# Antibody substitutions against a UPF0033 domain

The target is a UPF0033 domain-containing protein from an unclassified Oleiphilus.

Target sequence: MQFDYLVDASGEACPMPLLKAKQQLNKMSAGECVKVIATDKGSVRDFASFIALTAHELIESSEEDLESSRFVYYIIKR

Starting antibody Fv, numbered sequentially along each chain: VH: EVQLVESGPALVKPTQTLTLTCSFSGFSLSTTPAAFSWIRQPPGKALEWLALIPDGSSIDYITYSSSLKTRLTISKDTSKSQVVLTMTNMDPVDTATYYCARVYFTLKNPHLIFDLWGRGTLVTVSS VL: QPVLTQPPSASGTPGQRVTISCSGSSSNIGSYGVSWYQQVPGTAPKLLIYGNNKRPSGVPDRFSGSKSATSASLAISGLQSEDEADYYCAAKSYSGSVQIVFGGGTKLTVL

Structure prediction before any mutation:
Amino acid sequence: MQFDYLVDASGEACPMPLLKAKQQLNKMSAGECVKVIATDKGSVRDFASFIALTAHELIESSEEDLESSRFVYYIIKR
Amino acid sequence: EVQLVESGPALVKPTQTLTLTCSFSGFSLSTTPAAFSWIRQPPGKALEWLALIPDGSSIDYITYSSSLKTRLTISKDTSKSQVVLTMTNMDPVDTATYYCARVYFTLKNPHLIFDLWGRGTLVTVSS
Amino acid sequence: QPVLTQPPSASGTPGQRVTISCSGSSSNIGSYGVSWYQQVPGTAPKLLIYGNNKRPSGVPDRFSGSKSATSASLAISGLQSEDEADYYCAAKSYSGSVQIVFGGGTKLTVL
């Protein structure tokens, strides 16, 4: 999956992965993509709410990897 | 088993503040993202969305109907399994059945879906 | 005016196929999924279709949905008398803030 920016929030507890992703998205232009890496499984709920309640688009995630300690989100700024 | 139940006054006078409570039971939010919403329906008219409050989000994503936002407050009391809506300055045009609904969404299905509805409570605003 | 436009009424006879349209814009149906709700008179709405064309458990397969550009359609094949109800489309809308918008509703009469 191609992306323009990387936010590595590995080892950080919620809400930090979402907060860092929002900070990066605020700097981006519409249509650009950020890859976010998190290890807190609580990030799934945070990002689900974020995508549902904003205009931003999730184009890929590793939700199927909930048994692993790694969650990846690819988000397009809209 | 799984249900939402609305409660509140059946009759309100103009200018008063309406407070509605939605009591929920029989489901878990621990692994599935969810939210709660209020929708109203004036007699014989269409559904109108009012407000939405997510569960468990670390960012404030409470949203209100843009036309009514100055009159609405939605809050949640998880210890009582309740969602509360207040609506100020009631007017006879606000006479409607008020519904509480569960909003379902996931990362892969970010569509705001009302998958469970209460039976509704009729609120009449007398002139 | 409702943000999503539906015909105010529709009708059919038992066994027929009926469609109900829902017209929106790029800021709602054009960008987000559509859901449909059935409301039998005197009862609460019930989820009928989500994600444009998906049926929750318990909804008969004679109900189907589709989306094209900024419009959506609900189809009911093999029309039955119990299908007489009001039908609402709904979608997320974004134009500065997230909103949830409903169509004006369609009263379906089974003749």

All structures and outcomes here are computed predictions, with no measurement of binding behind them.

## CDR-H2 and the nearby light-chain loops

The first mutant combines heavy-chain I59→H with light-chain Y94→P. I59 rests against target L18 and L19, and Y94 against target A55. The modelled interface is essentially unchanged. Neither new residue holds a steady contact, but heavy-chain D55, Y61 and F105 gain some, perhaps compensating. The substitutions are dropped.

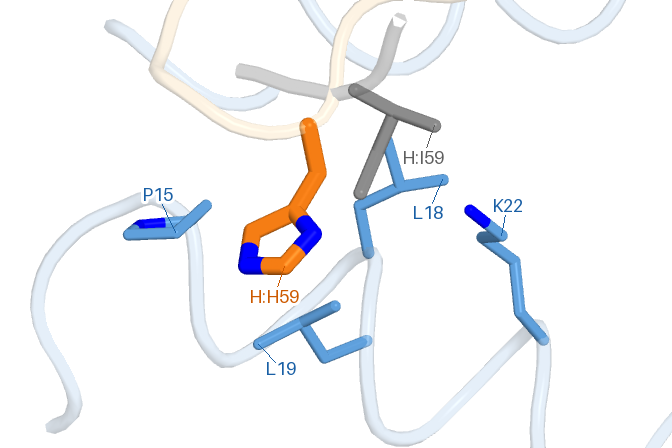
Heavy-chain I59→H near target L18, L19 and K22, with the old side chain gray, the new one orange and target residues blue. Only one of the repeated predictions is pictured each time, with dashes for its possible hydrogen bonds; the text follows the consensus of the predictions, so the two can differ.

Next come heavy-chain P54→L and D55→H. P54 touches target L53, while D55 has no steady partner. This mutant outperforms the starting design in silico and becomes the parent sequence. L54 reaches target S49 as well as L53, H55 grazes R45 and S49, and heavy-chain S57 now meets target C14, G42 and D46. Leucine may cover the helix better, and removing an aspartate may ease the loop's approach to acidic D46; their shares cannot be separated.

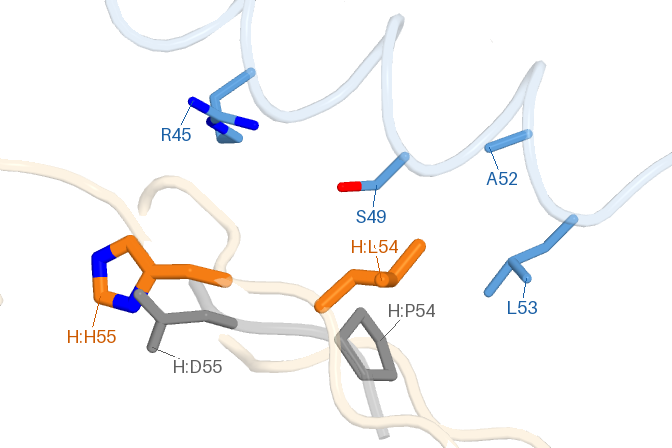
Heavy-chain P54→L and D55→H beside target R45, S49, A52 and L53.

Heavy-chain G56→R is paired with Y61→R. G56 skims target R45 and D46; Y61 lies against target L18 and S49 and hydrogen-bonds to D46. The pair is predicted to destabilize the complex severely, leaving no reliable binding geometry. Crowding at position 56, loss of the aromatic ring or added positive charge near target R45 could each contribute.

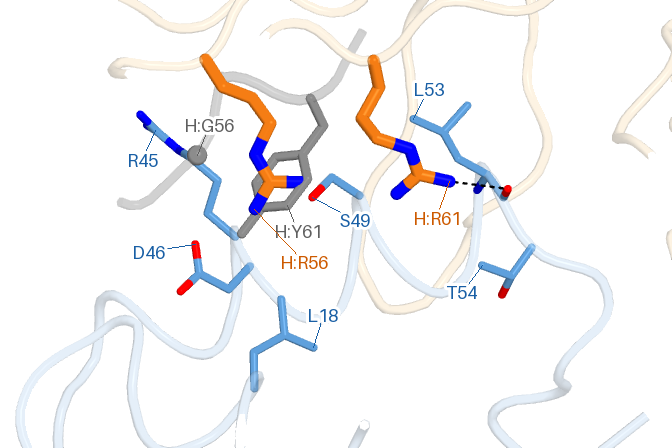
Heavy-chain G56→R and Y61→R with target L18, R45, D46, S49 and L53.

Light-chain G33→S alters a CDR-L1 residue with no lasting target contact. Predicted affinity stays about level, and the parent sequence is kept. Serine also makes no contact, which probably explains the indifference.

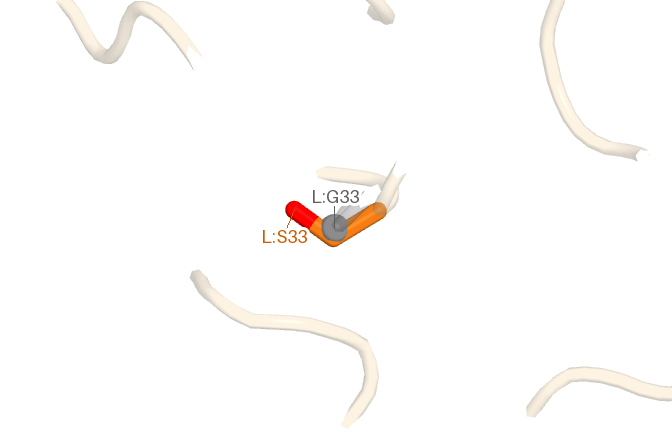
Light-chain G33→S, with no target residue near enough to draw.

## Loops around the target helix

Heavy-chain P33→W, in CDR-H1, accompanies light-chain K92→L, in CDR-L3. P33 leans on target R45, and K92 hydrogen-bonds to the backbone of target A52. The modelled interface deteriorates sharply, and the antibody cannot be placed with confidence. Tryptophan may be too bulky, and leucine cannot donate lysine's side-chain hydrogen bond; either could be responsible.

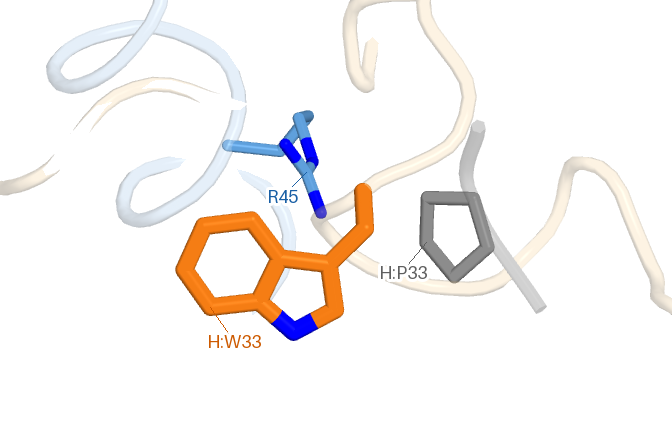
Heavy-chain P33→W near target R45, laid onto the parent's pose.

Another mutant joins heavy-chain G56→T to P110→S. G56 lies at the edge of target R45 and D46, and P110, in CDR-H3, sits on target I51 and A52. It underperforms the parent sequence in silico by a wide margin. S110 keeps both partners and T56 makes only glancing contacts, but heavy-chain S57 leaves target C14 and G42, and Y61 leaves target L18. A side chain at position 56 may distort CDR-H2, although losing proline's rigidity could also matter.

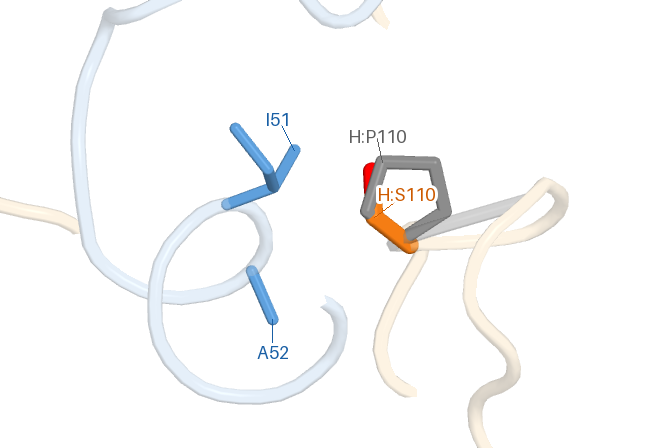
Heavy-chain P110→S beside target I51 and A52.

Heavy-chain S57→A removes a hydroxyl from a residue that nestles against target C14 and G42 and bonds to D46 through both backbone and side chain. The mutant performs much like the parent sequence in silico and is not adopted. Alanine preserves the packing and the backbone hydrogen bond, so the hydroxyl appears dispensable.

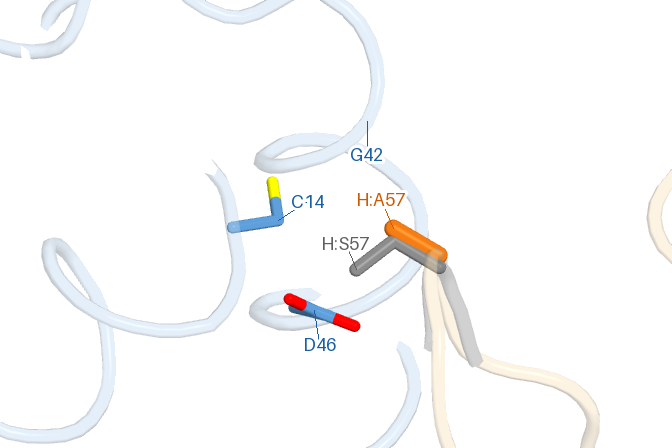
Heavy-chain S57→A with target C14, G42 and D46.

Heavy-chain G56→N is tested with Y61→R, again replacing the glycine near target R45 and D46 and the tyrosine spanning L18, D46 and S49. The combination is expected to reduce affinity greatly. N56 only brushes target S49, while R61 contacts target L53 and sits near the like-charged K22. Heavy-chain S57 loses its packing and its backbone bond to target D46. Repulsion and loop distortion are both plausible. All three G56 replacements fare very badly, suggesting a need for glycine, though none is tested alone.

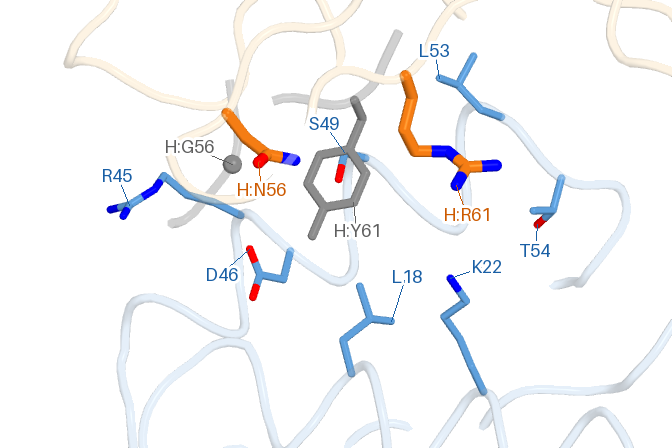
Heavy-chain G56→N and Y61→R among target L18, K22, R45, D46, S49 and L53.

Light-chain S31→R puts a long, charged side chain where serine has no regular partner. Predicted stability hardly moves, so the parent sequence stands. R31 forms a salt bridge with target E57 and a hydrogen bond to the A55 backbone, but also approaches target R78. Repulsion and the cost of shedding water may cancel the gains.

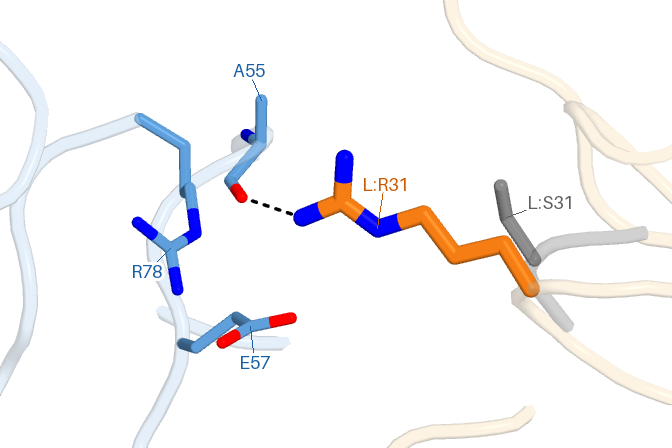
Light-chain S31→R with target A55, E57 and R78.

## CDR-H3 between helix and sheet

Heavy-chain L107→Y changes a leucine that fits among target F47 and A48 on the helix and L58 and Y73 on the strands. The substitution is predicted to destabilize the complex. Tyrosine retains target A48 and L58 and reaches S61, but loses F47 and Y73. Its flat ring probably suits this hydrophobic recess less well than a branched side chain.

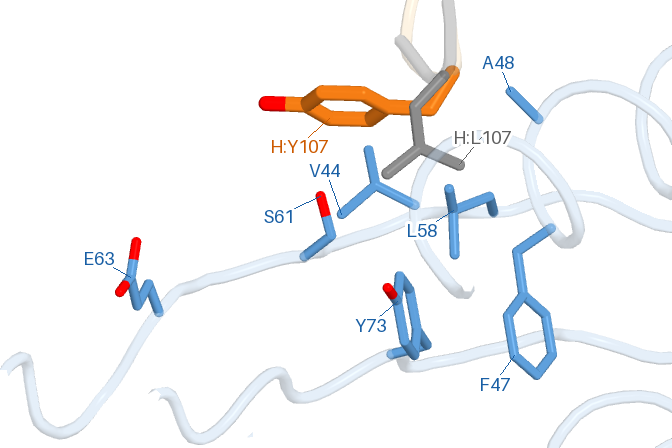
Heavy-chain L107→Y with target F47, A48, L58, S61 and Y73.

Heavy-chain L107→K and P110→R place positive charges in that recess and over target I51 and A52, where the proline rests. The modelled interface deteriorates. K107 has only faint contact with target A48, L58 and S61, and R110 has no steady contact. Both nonpolar patches seem poorly served by flexible, charged side chains.

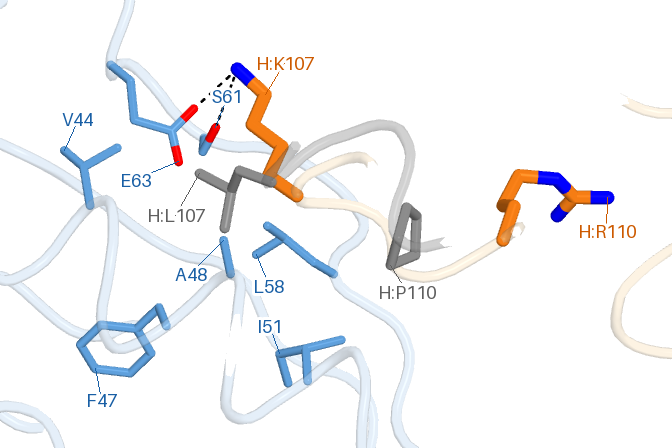
Heavy-chain L107→K and P110→R near target F47, A48, I51 and L58.

Heavy-chain L107→W offers the same recess, lined by target F47, A48, L58 and Y73, a much larger hydrophobic group. This mutant underperforms in silico. Tryptophan packs against target A48 alone, and heavy-chain P110 loses target I51. Shape appears to matter more here than hydrophobic bulk.

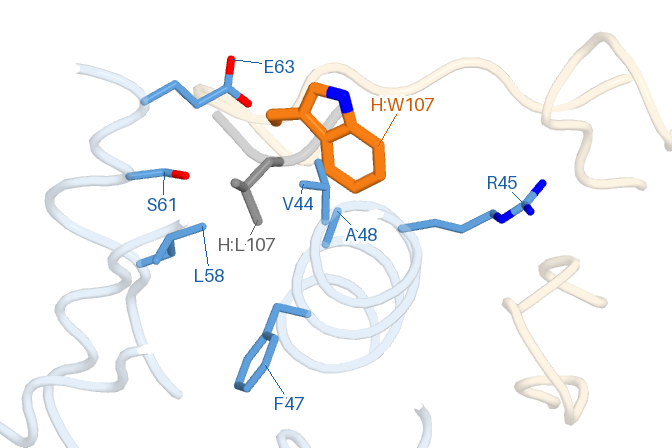
Heavy-chain L107→W near target V44, F47, A48 and L58.

Heavy-chain L107→F is combined with light-chain K92→I, altering both the residue in the recess and the lysine bonded to the target A52 backbone. The pair is expected to reduce affinity drastically, and no dependable pose emerges. Both mutants lacking K92 behave this way, hinting that its hydrogen bond matters, but each carries another substitution, and aromatics at position 107 are costly on their own.

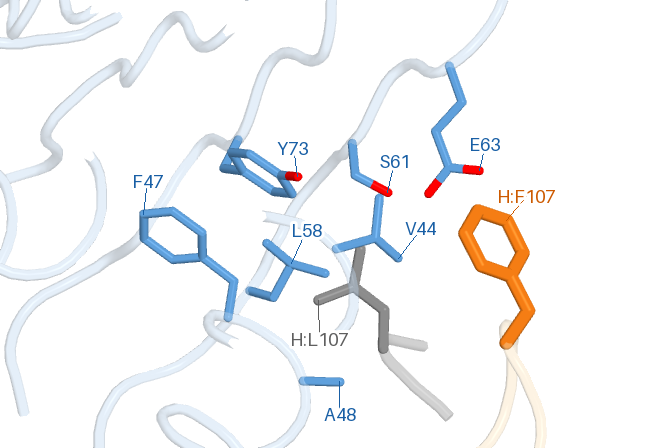
Heavy-chain L107→F, laid onto the parent's pose, near target F47, A48, L58 and Y73.

## CDR-H2 and the surrounding loops

Heavy-chain S57→T and L112→I are both conservative. S57 meets target C14, G42 and D46, and L112 touches target A52. The mutant underperforms the parent sequence in silico. Both new residues keep those partners, although heavy-chain P110 slips off target A52 and light-chain Y94 off target T54. With other contacts gained, the interface offers no clear explanation; branching close to the backbone may strain either loop.

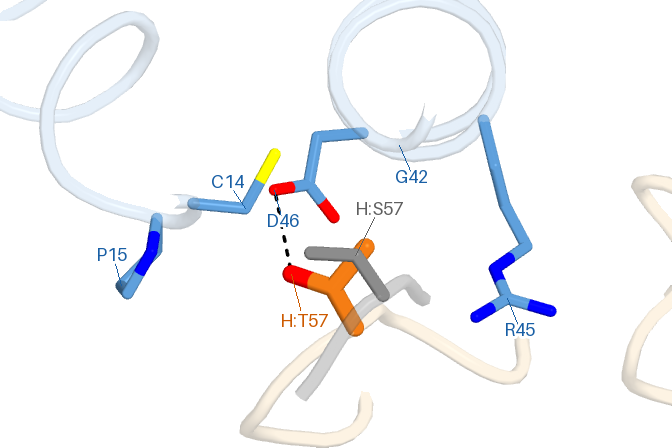
Heavy-chain S57→T with target C14, G42 and D46.

Heavy-chain Y61→L comes with light-chain Y94→K. Y61 contacts target L18, S49 and D46, while Y94 covers target T54 and A55. Together they are predicted to destabilize the complex. L61 moves to target S49, F50 and L53, giving up L18 and the hydrogen bond to D46, and K94 keeps only A55. Since Y94 was replaced earlier without net cost, Y61 is the likelier cause, though it is not isolated.

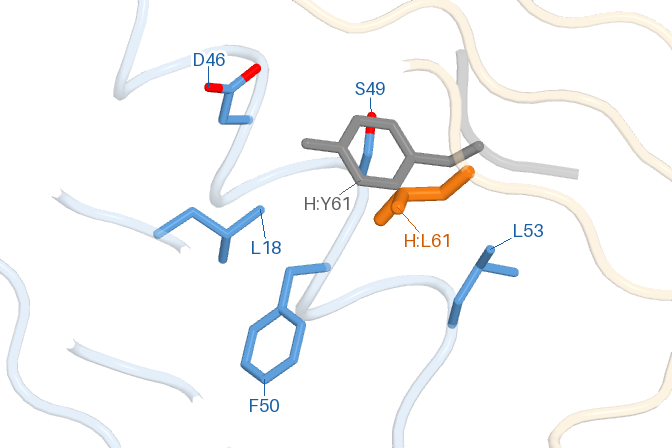
Heavy-chain Y61→L with target L18, D46, S49, F50 and L53.

Heavy-chain L54→P restores the original proline in place of the leucine on target S49 and L53, alongside light-chain V34→A at a position with no steady contact. The modelled interface deteriorates. A34 remains out of contact, P54 only grazes the helix, and heavy-chain S57 loses target C14 and G42. This suggests that L54 helps seat CDR-H2, although V34→A could contribute indirectly.

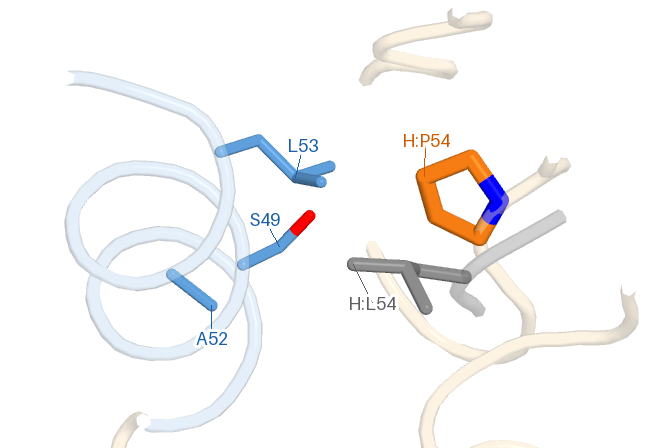
Heavy-chain L54→P beside target S49, A52 and L53.

## CDR-L1 and CDR-H1

Light-chain Y32→H replaces a tyrosine in marginal contact with target T54 and A55. No appreciable change in affinity is expected, and the parent sequence is retained. Histidine makes no steady contact, so the original touch probably contributes little.

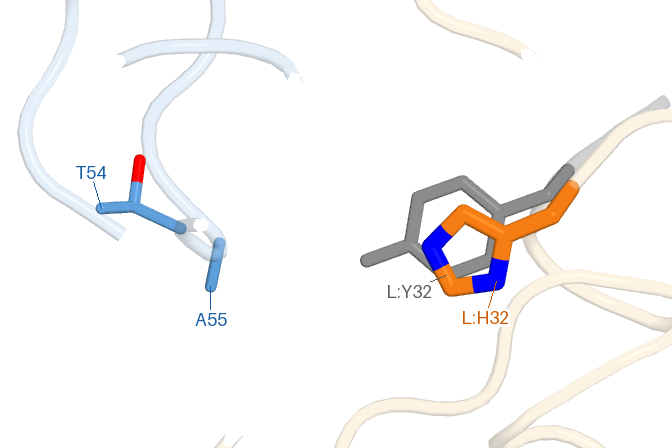
Light-chain Y32→H near target T54 and A55.

Heavy-chain A34→I enlarges a CDR-H1 residue that has no steady contact with the target. The substitution is predicted to stabilize the complex and is carried forward. I34 makes no steady contact either, but heavy-chain P33 gains target A48 and L107 gains target V44. The effect is presumably indirect, with isoleucine supporting the loops from within the antibody.

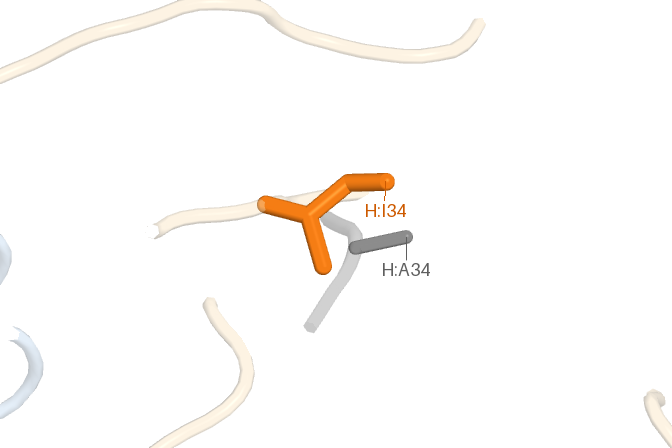
Heavy-chain A34→I, with no target residue near enough to draw.

## What the target wants from a binder

The best design carries heavy-chain A34→I, P54→L and D55→H. It far outperforms the starting design in silico, and its interface is predicted with confidence.

Its sequence: VH: EVQLVESGPALVKPTQTLTLTCSFSGFSLSTTPIAFSWIRQPPGKALEWLALILHGSSIDYITYSSSLKTRLTISKDTSKSQVVLTMTNMDPVDTATYYCARVYFTLKNPHLIFDLWGRGTLVTVSS VL: QPVLTQPPSASGTPGQRVTISCSGSSSNIGSYGVSWYQQVPGTAPKLLIYGNNKRPSGVPDRFSGSKSATSASLAISGLQSEDEADYYCAAKSYSGSVQIVFGGGTKLTVL

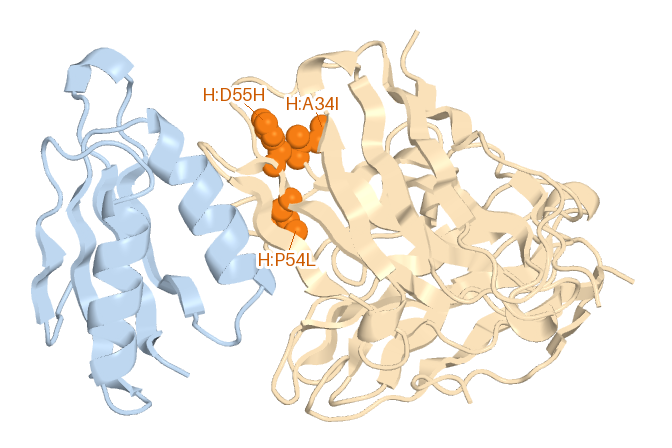
The whole complex, with the target pale blue, the antibody pale orange and the side chains that differ from the start as orange spheres.

The predictions favor close nonpolar packing along the target helix from V44 to L53. In the heavy chain, leucine at 107 suits the recess between helix and sheet better than the aromatics tried. F105 covers target A48, S49 and A52, P110 covers I51 and A52, and L54 covers S49 and L53. Isoleucine at heavy-chain 34 seems to support this arrangement from behind.

Hydrogen bonds frame the packing. Target R45 meets the CDR-H1 backbone, and target D46 meets heavy-chain Y61 and the backbone at position 57, where a small residue, serine or alanine, serves. The backbone of target A52 accepts a bond from light-chain K92. The predictions also favor keeping K92, Y61 and heavy-chain G56, though that evidence comes only from paired substitutions.

They disfavor rings at heavy-chain 107 and, less certainly, positive charge at heavy-chain 61, 107 and 110. The CDR-L1 substitutions at positions 31 to 33 bring no predicted gain, even when one adds a salt bridge.